Interviewer: The binder covers a patch of strands, loops and a short helical stretch on a DUF2141 domain-containing protein from Alteromonadales.

The target sequence is MNSTTLLFATITSLLLTTTTYAGEVEFNIDGVNDDSSKLYVQIFKGEENYQNGNAESATITKAKNGKASISFKNLDKGDYALRFFHDQNNNGKLETNLFGMPVEGYGFSNNAKPNFGPVSYQQIKFSVSDDVSKVVNESTVIY

The starting minibinder, 65 residues long, is NKELIKILKIIVKISYKWSIFAAGLNGPVNPSGKEKKEFLKEFKEEKERLKKIYEKKLKELDKLE

Backbone model:
Amino acid sequence: MNSTTLLFATITSLLLTTTTYAGEVEFNIDGVNDDSSKLYVQIFKGEENYQNGNAESATITKAKNGKASISFKNLDKGDYALRFFHDQNNNGKLETNLFGMPVEGYGFSNNAKPNFGPVSYQQIKFSVSDDVSKVVNESTVIY
Amino acid sequence: NKELIKILKIIVKISYKWSIFAAGLNGPVNPSGKEKKEFLKEFKEEKERLKKIYEKKLKELDKLE
């Protein structure tokens, strides 16, 4: 009836690790008219990078049942923008008409829609902040 | 006629904006290091090339006015 109290000196990590906060953006695309062809998705930090085509990260994916969900992780706080196109003929390029307008599916963060020209950065920007670990954004494909 | 030329100029300006947009979308997926530097340089040069083409189109429309 003697319980030997095994004092496990649990070496609780006394490392005072400062967790570096890294934001996550989830981008949910719907209305994809064909699951067999690729979506090219890019995320940009800030307007200058967006205008210069300097993506923070990018990915290629396919829809399932007309929907795709993409995650970008390890993002610092700041303003971001998302854009994508649907490469319906799988040639790796955005097809355009004689006026330079896309003839394949495309879209932007904030479900922004062009009027005459392409959307502005102000229409598509969104924030990743220190106090929110995950930001969800959405877009319905424009054909 | 002046109104038709005005409309065509607007179309040219909108087409320019779309062409810049499309050129940016056709960049490489997740390039790093040297590939990214080359893409950024090439895209900057392509934007200048497109600017010159569309300015020429606008000048030709000016001649028809």

How do they meet?

Designer: The binder's first helix lies across target strand residues R83 and F85 and the loops bearing L94, F99 and P118. Its second helix covers target N52 to A55. Structures and outcomes are computed, not measured, with each effect drawn from comparing modelled interfaces.

Interviewer: What does G24Y+L25H do in the first helix?

Designer: Predicted binding is reduced. Originally, the G24 backbone hydrogen-bonds to target R83, and L25 rests against target R83, F85 and L94. This design cannot be placed reliably, so its contacts offer no explanation.

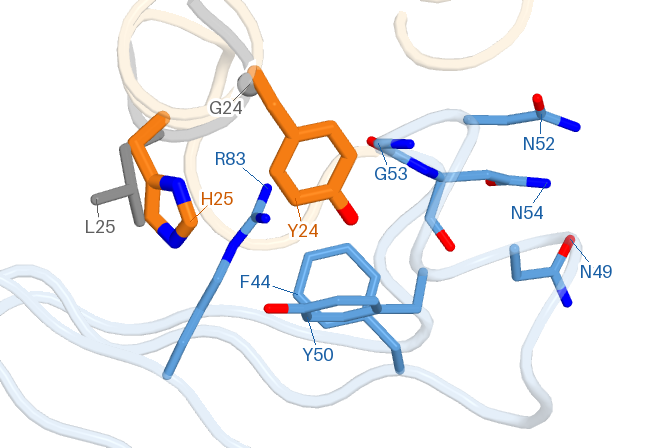
G24Y+L25H is laid onto the earlier pose near target F44, Y50 and R83, with old side chains gray, new ones orange and target residues blue. In every panel, a dashed line is a polar contact in that particular model; a bond that most other predictions lack is treated as absent in the text.

Interviewer: And L25M on the starting design?

Designer: It greatly improves predicted binding. Methionine keeps leucine's contacts and also reaches target F84, probably because its flexible, unbranched chain fits the strand more closely. This becomes the best design so far.

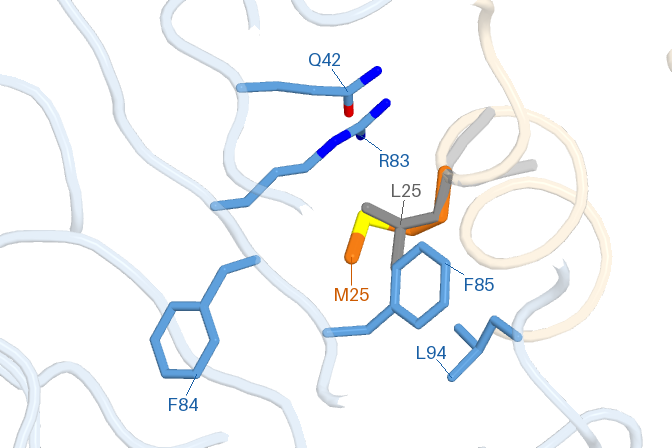
L25M is shown with target R83, F84, F85 and L94.

Interviewer: What about adding I11L+F43I?

Designer: Predicted binding is sharply reduced. In the first helix, L11 loses the contact I11 makes with target F99. In the second, F43 lies against target N52 and G53, whereas isoleucine only grazes N52. Either loss could matter.

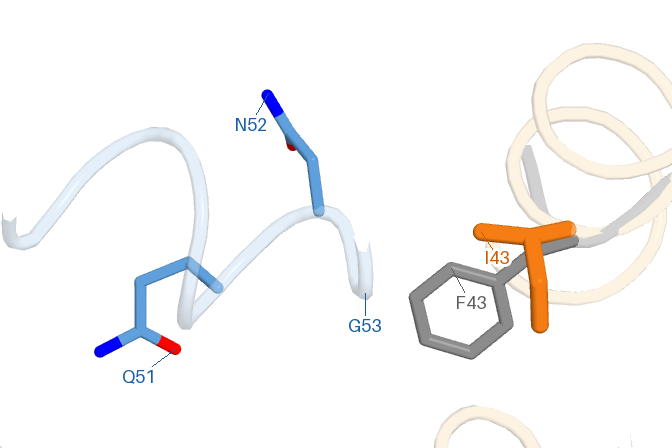
F43I is shown beside target Q51, N52 and G53.

Interviewer: How does S15W+G24W fare?

Designer: There is a large reduction in predicted binding. W15 still touches target F99 but lacks serine's hydrogen bond to its backbone. W24 meets target F44, Y50, G53 and R83, yet loses the backbone bond to R83. Added bulk apparently cannot replace those bonds.

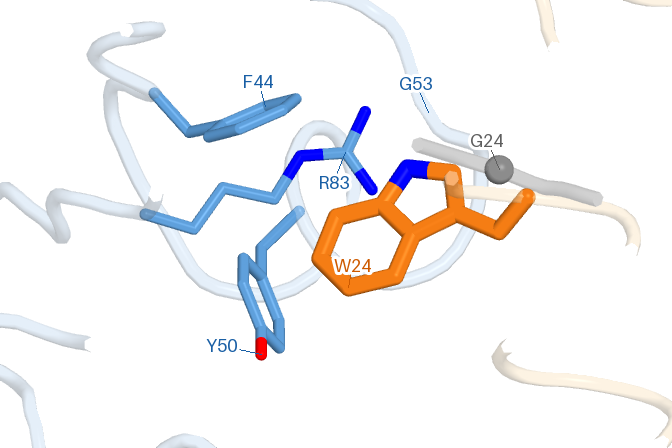
G24W appears among target F44, Y50, G53 and R83.

Interviewer: And K36Y, in the second helix?

Designer: Predicted binding is much reduced. Lysine hydrogen-bonds to target N54 and the A55 backbone, while tyrosine bonds to the backbone of G53, N54 and A55. Those contacts don't explain the drop, though losing the positive charge might.

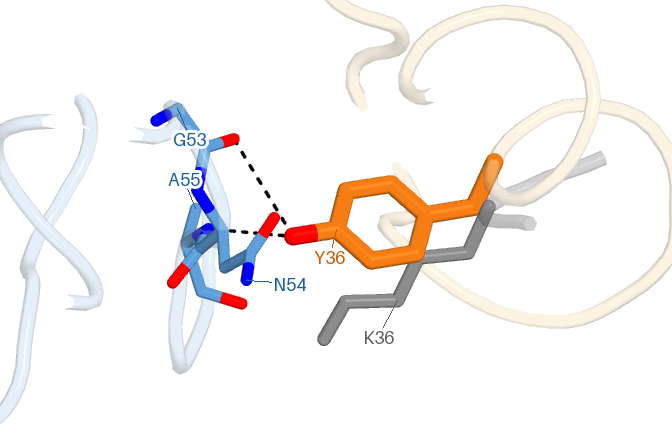
K36Y is shown with target G53, N54 and A55.

Interviewer: What happens with K17R+L40A?

Designer: The pair strongly reduces predicted binding. Arginine touches target P118 as lysine does, but alanine loses leucine's contact with target N54, and binder K36 loses its bond there too. I suspect L40A, although it isn't isolated.

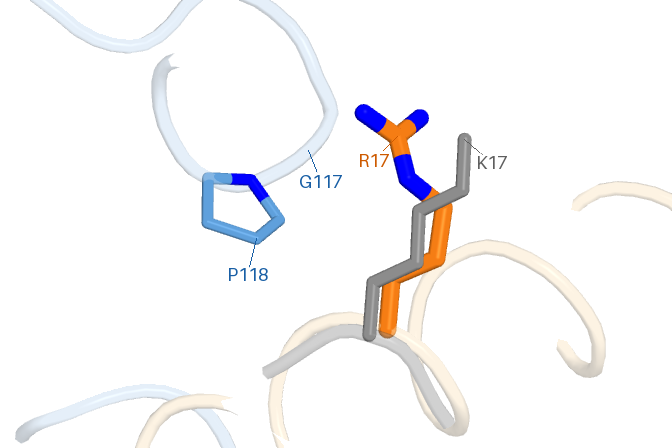
K17R appears beside target G117 and P118.

Interviewer: What about N26F, at the end of the first helix?

Designer: Predicted binding is reduced. Both side chains touch target K93, but only asparagine hydrogen-bonds to the target's L94 backbone. Phenylalanine has no polar group for that job, which is the likely cost.

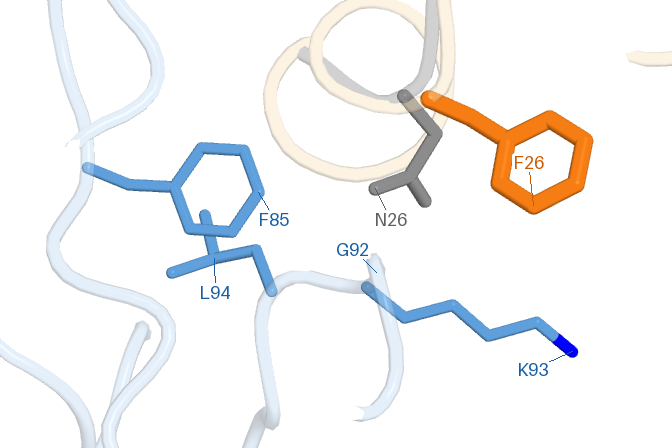
N26F is shown near target K93 and L94.

Interviewer: And M25Y+F43G?

Designer: Predicted binding is greatly reduced. Y25 keeps methionine's neighbours and bonds to the target's F84 backbone, but binder G24 and N26 lose their bonds to target R83 and L94. Glycine at 43 gives up target N52 and G53 and may weaken its helix. Both changes could contribute.

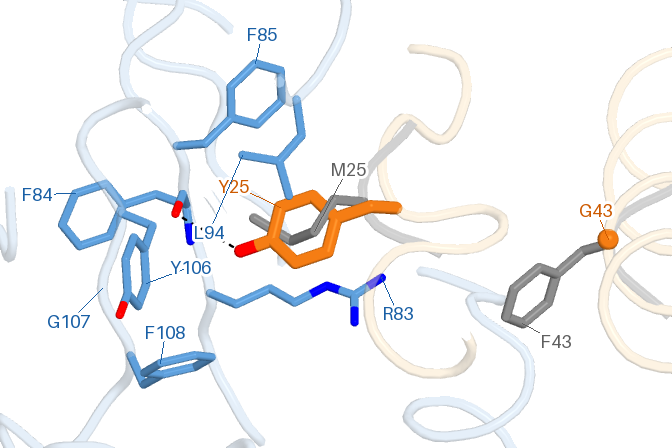
M25Y+F43G is shown with target R83, F84, F85 and L94.

Interviewer: What does W18H+A22T do?

Designer: It reduces predicted binding by a wide margin. W18 spreads across the target's loops and bonds to the F116 backbone. The smaller histidine loses that bond, along with target P102, Y106, P114 and P118. T22 settles against target T96, which alanine only brushes, but seemingly cannot compensate.

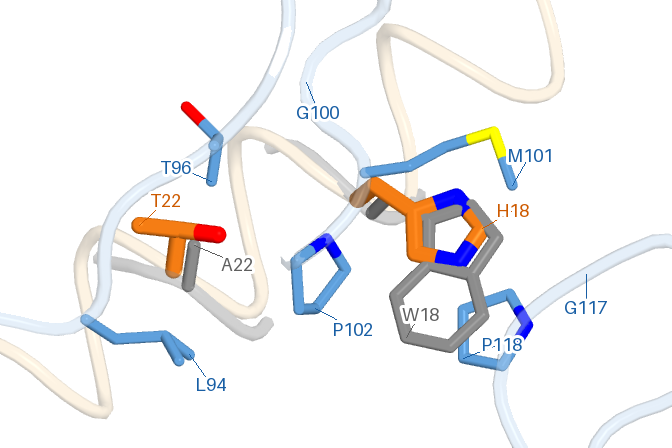
W18H+A22T appears with target T96, G100, M101, P102 and P118.

Interviewer: How about L40Y?

Designer: Predicted binding is heavily reduced. Tyrosine contacts target N52 instead of N54, while binder K36, F43 and K47 lose contacts with target N54, G53 and Q51, respectively. The ring may unseat the second helix.

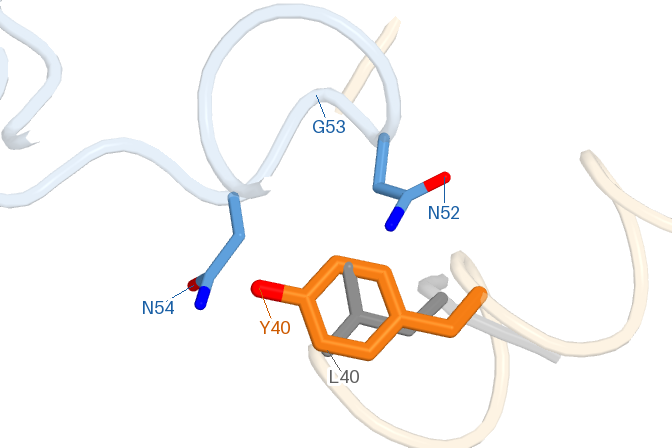
L40Y is shown beside target N52, G53 and N54.

Interviewer: And K47H, further along that helix?

Designer: That reduces predicted binding. Lysine hydrogen-bonds to the target's Q51 backbone, whereas histidine, probably too short, finds no lasting contact. Binder F43 also loses target G53.

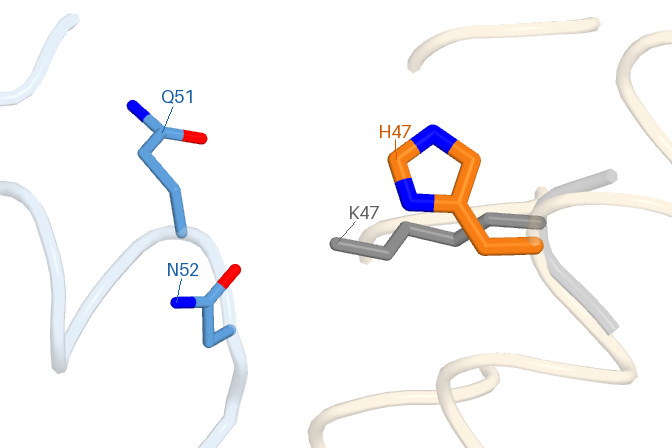
K47H appears near target Q51 and N52.

Interviewer: What comes of K17E+M25L?

Designer: Predicted binding is reduced. E17 still touches target P118, but restoring leucine gives up target F84, and binder I11 leaves target F99. The best design so far still carries only L25M.

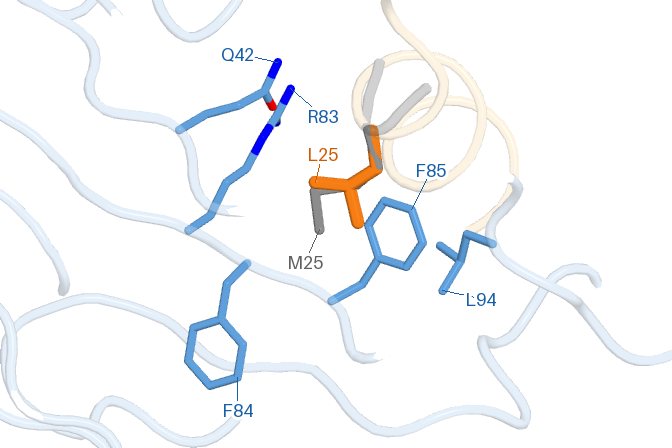
M25L is shown with target R83, F84, F85 and L94.

Interviewer: And K17E+F43Y?

Designer: Predicted binding is improved, and both changes carry forward. E17 stays against target P118 and Y43 against target N52 and G53, while binder I11 loses target F99, so the contacts don't explain the gain. The reversed charge or the hydroxyl near a polar surface might help, but neither is isolated.

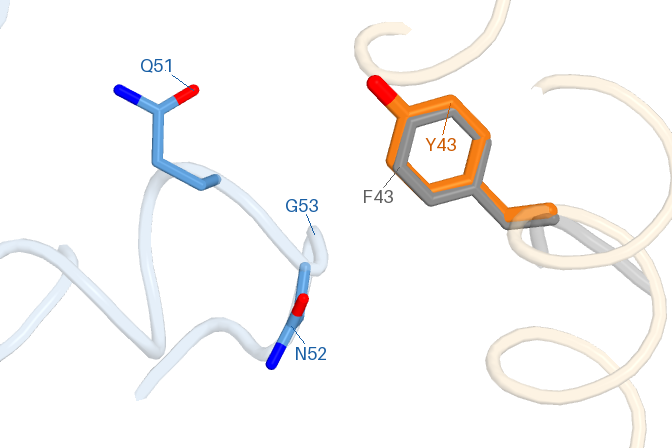
F43Y appears beside target Q51, N52 and G53.

Interviewer: What does L40H do to that design?

Designer: It sharply reduces predicted binding. Histidine touches target N54 as leucine does, but binder K36 loses its bond to target A55, and Y43 loses target G53. Every replacement of L40 comes with disturbed neighbours, suggesting leucine's shape helps seat this helix.

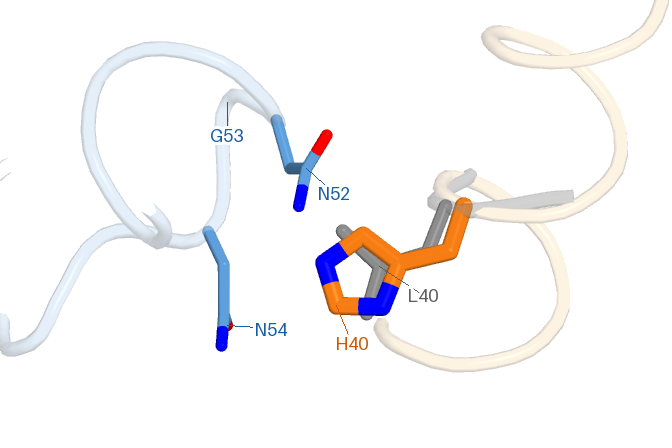
L40H is shown with target N52, G53 and N54.

Interviewer: And M25L by itself?

Designer: Predicted binding is greatly reduced. The only contact lost is with target F84, which supports the idea that methionine's reach matters.

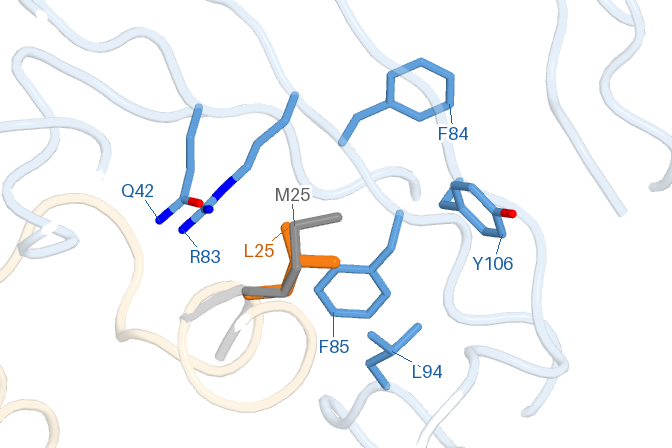
M25L appears among target R83, F84, F85, L94 and Y106.

Interviewer: How does S19M fare, in the first helix?

Designer: Predicted binding is essentially unchanged. Methionine lies against target F99 and G100, which serine only skims, but the added contact brings no evident benefit. S19 stays.

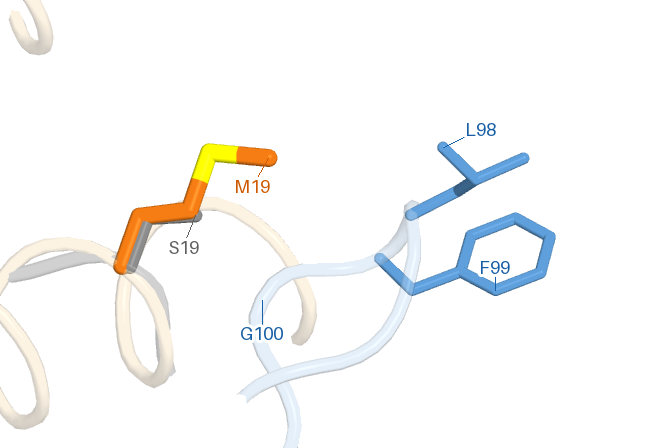
S19M is shown near target L98, F99 and G100.

Interviewer: What about F39W, in the second helix?

Designer: It improves predicted binding and is kept. Phenylalanine simply rests against target G53, whereas tryptophan, with its ring NH, hydrogen-bonds to that backbone. That plausibly helps, though other contacts shift too: binder F21 and N30 gain target L94 and A58, while binder V29 and K36 lose target T59 and A55.

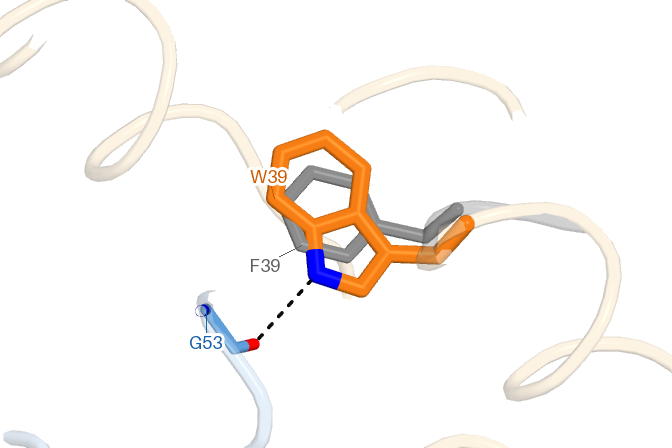
F39W appears beside target G53.

Interviewer: Which design is best overall?

Designer: The one carrying K17E+L25M+F39W+F43Y, with a confidently modelled interface and predicted binding greatly improved over the start.

Its sequence is NKELIKILKIIVKISYEWSIFAAGMNGPVNPSGKEKKEWLKEYKEEKERLKKIYEKKLKELDKLE

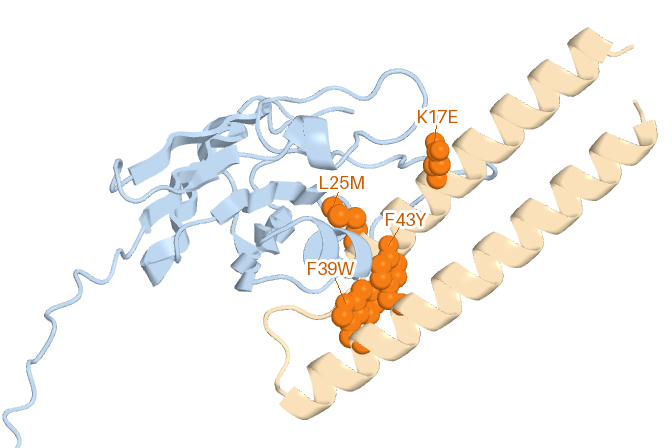
The whole final complex shows the target in pale blue, the binder in pale orange and the side chains that differ from the start as orange spheres.

Interviewer: So what does this target want from a binder?

Designer: On the first helix, the predictions favor flexible methionine at 25, reaching target F84, and a broad tryptophan at 18 across the loops. They also favor keeping the hydrogen bonds of S15, G24 and N26, although the evidence for 15, 18 and 24 comes only from paired changes.

On the second helix, they favor side chains that donate hydrogen bonds to the target's Q51 to N54 stretch: lysines at 36 and 47 and tryptophan at 39. Leucine suits position 40, and tyrosine at 43 does well together with glutamate at 17.

They disfavor rings at 24, 26, 36, 40 and 47, and designs that shrink 18, 40 or 43. Extra contact alone is a poor guide, especially when it costs an existing hydrogen bond.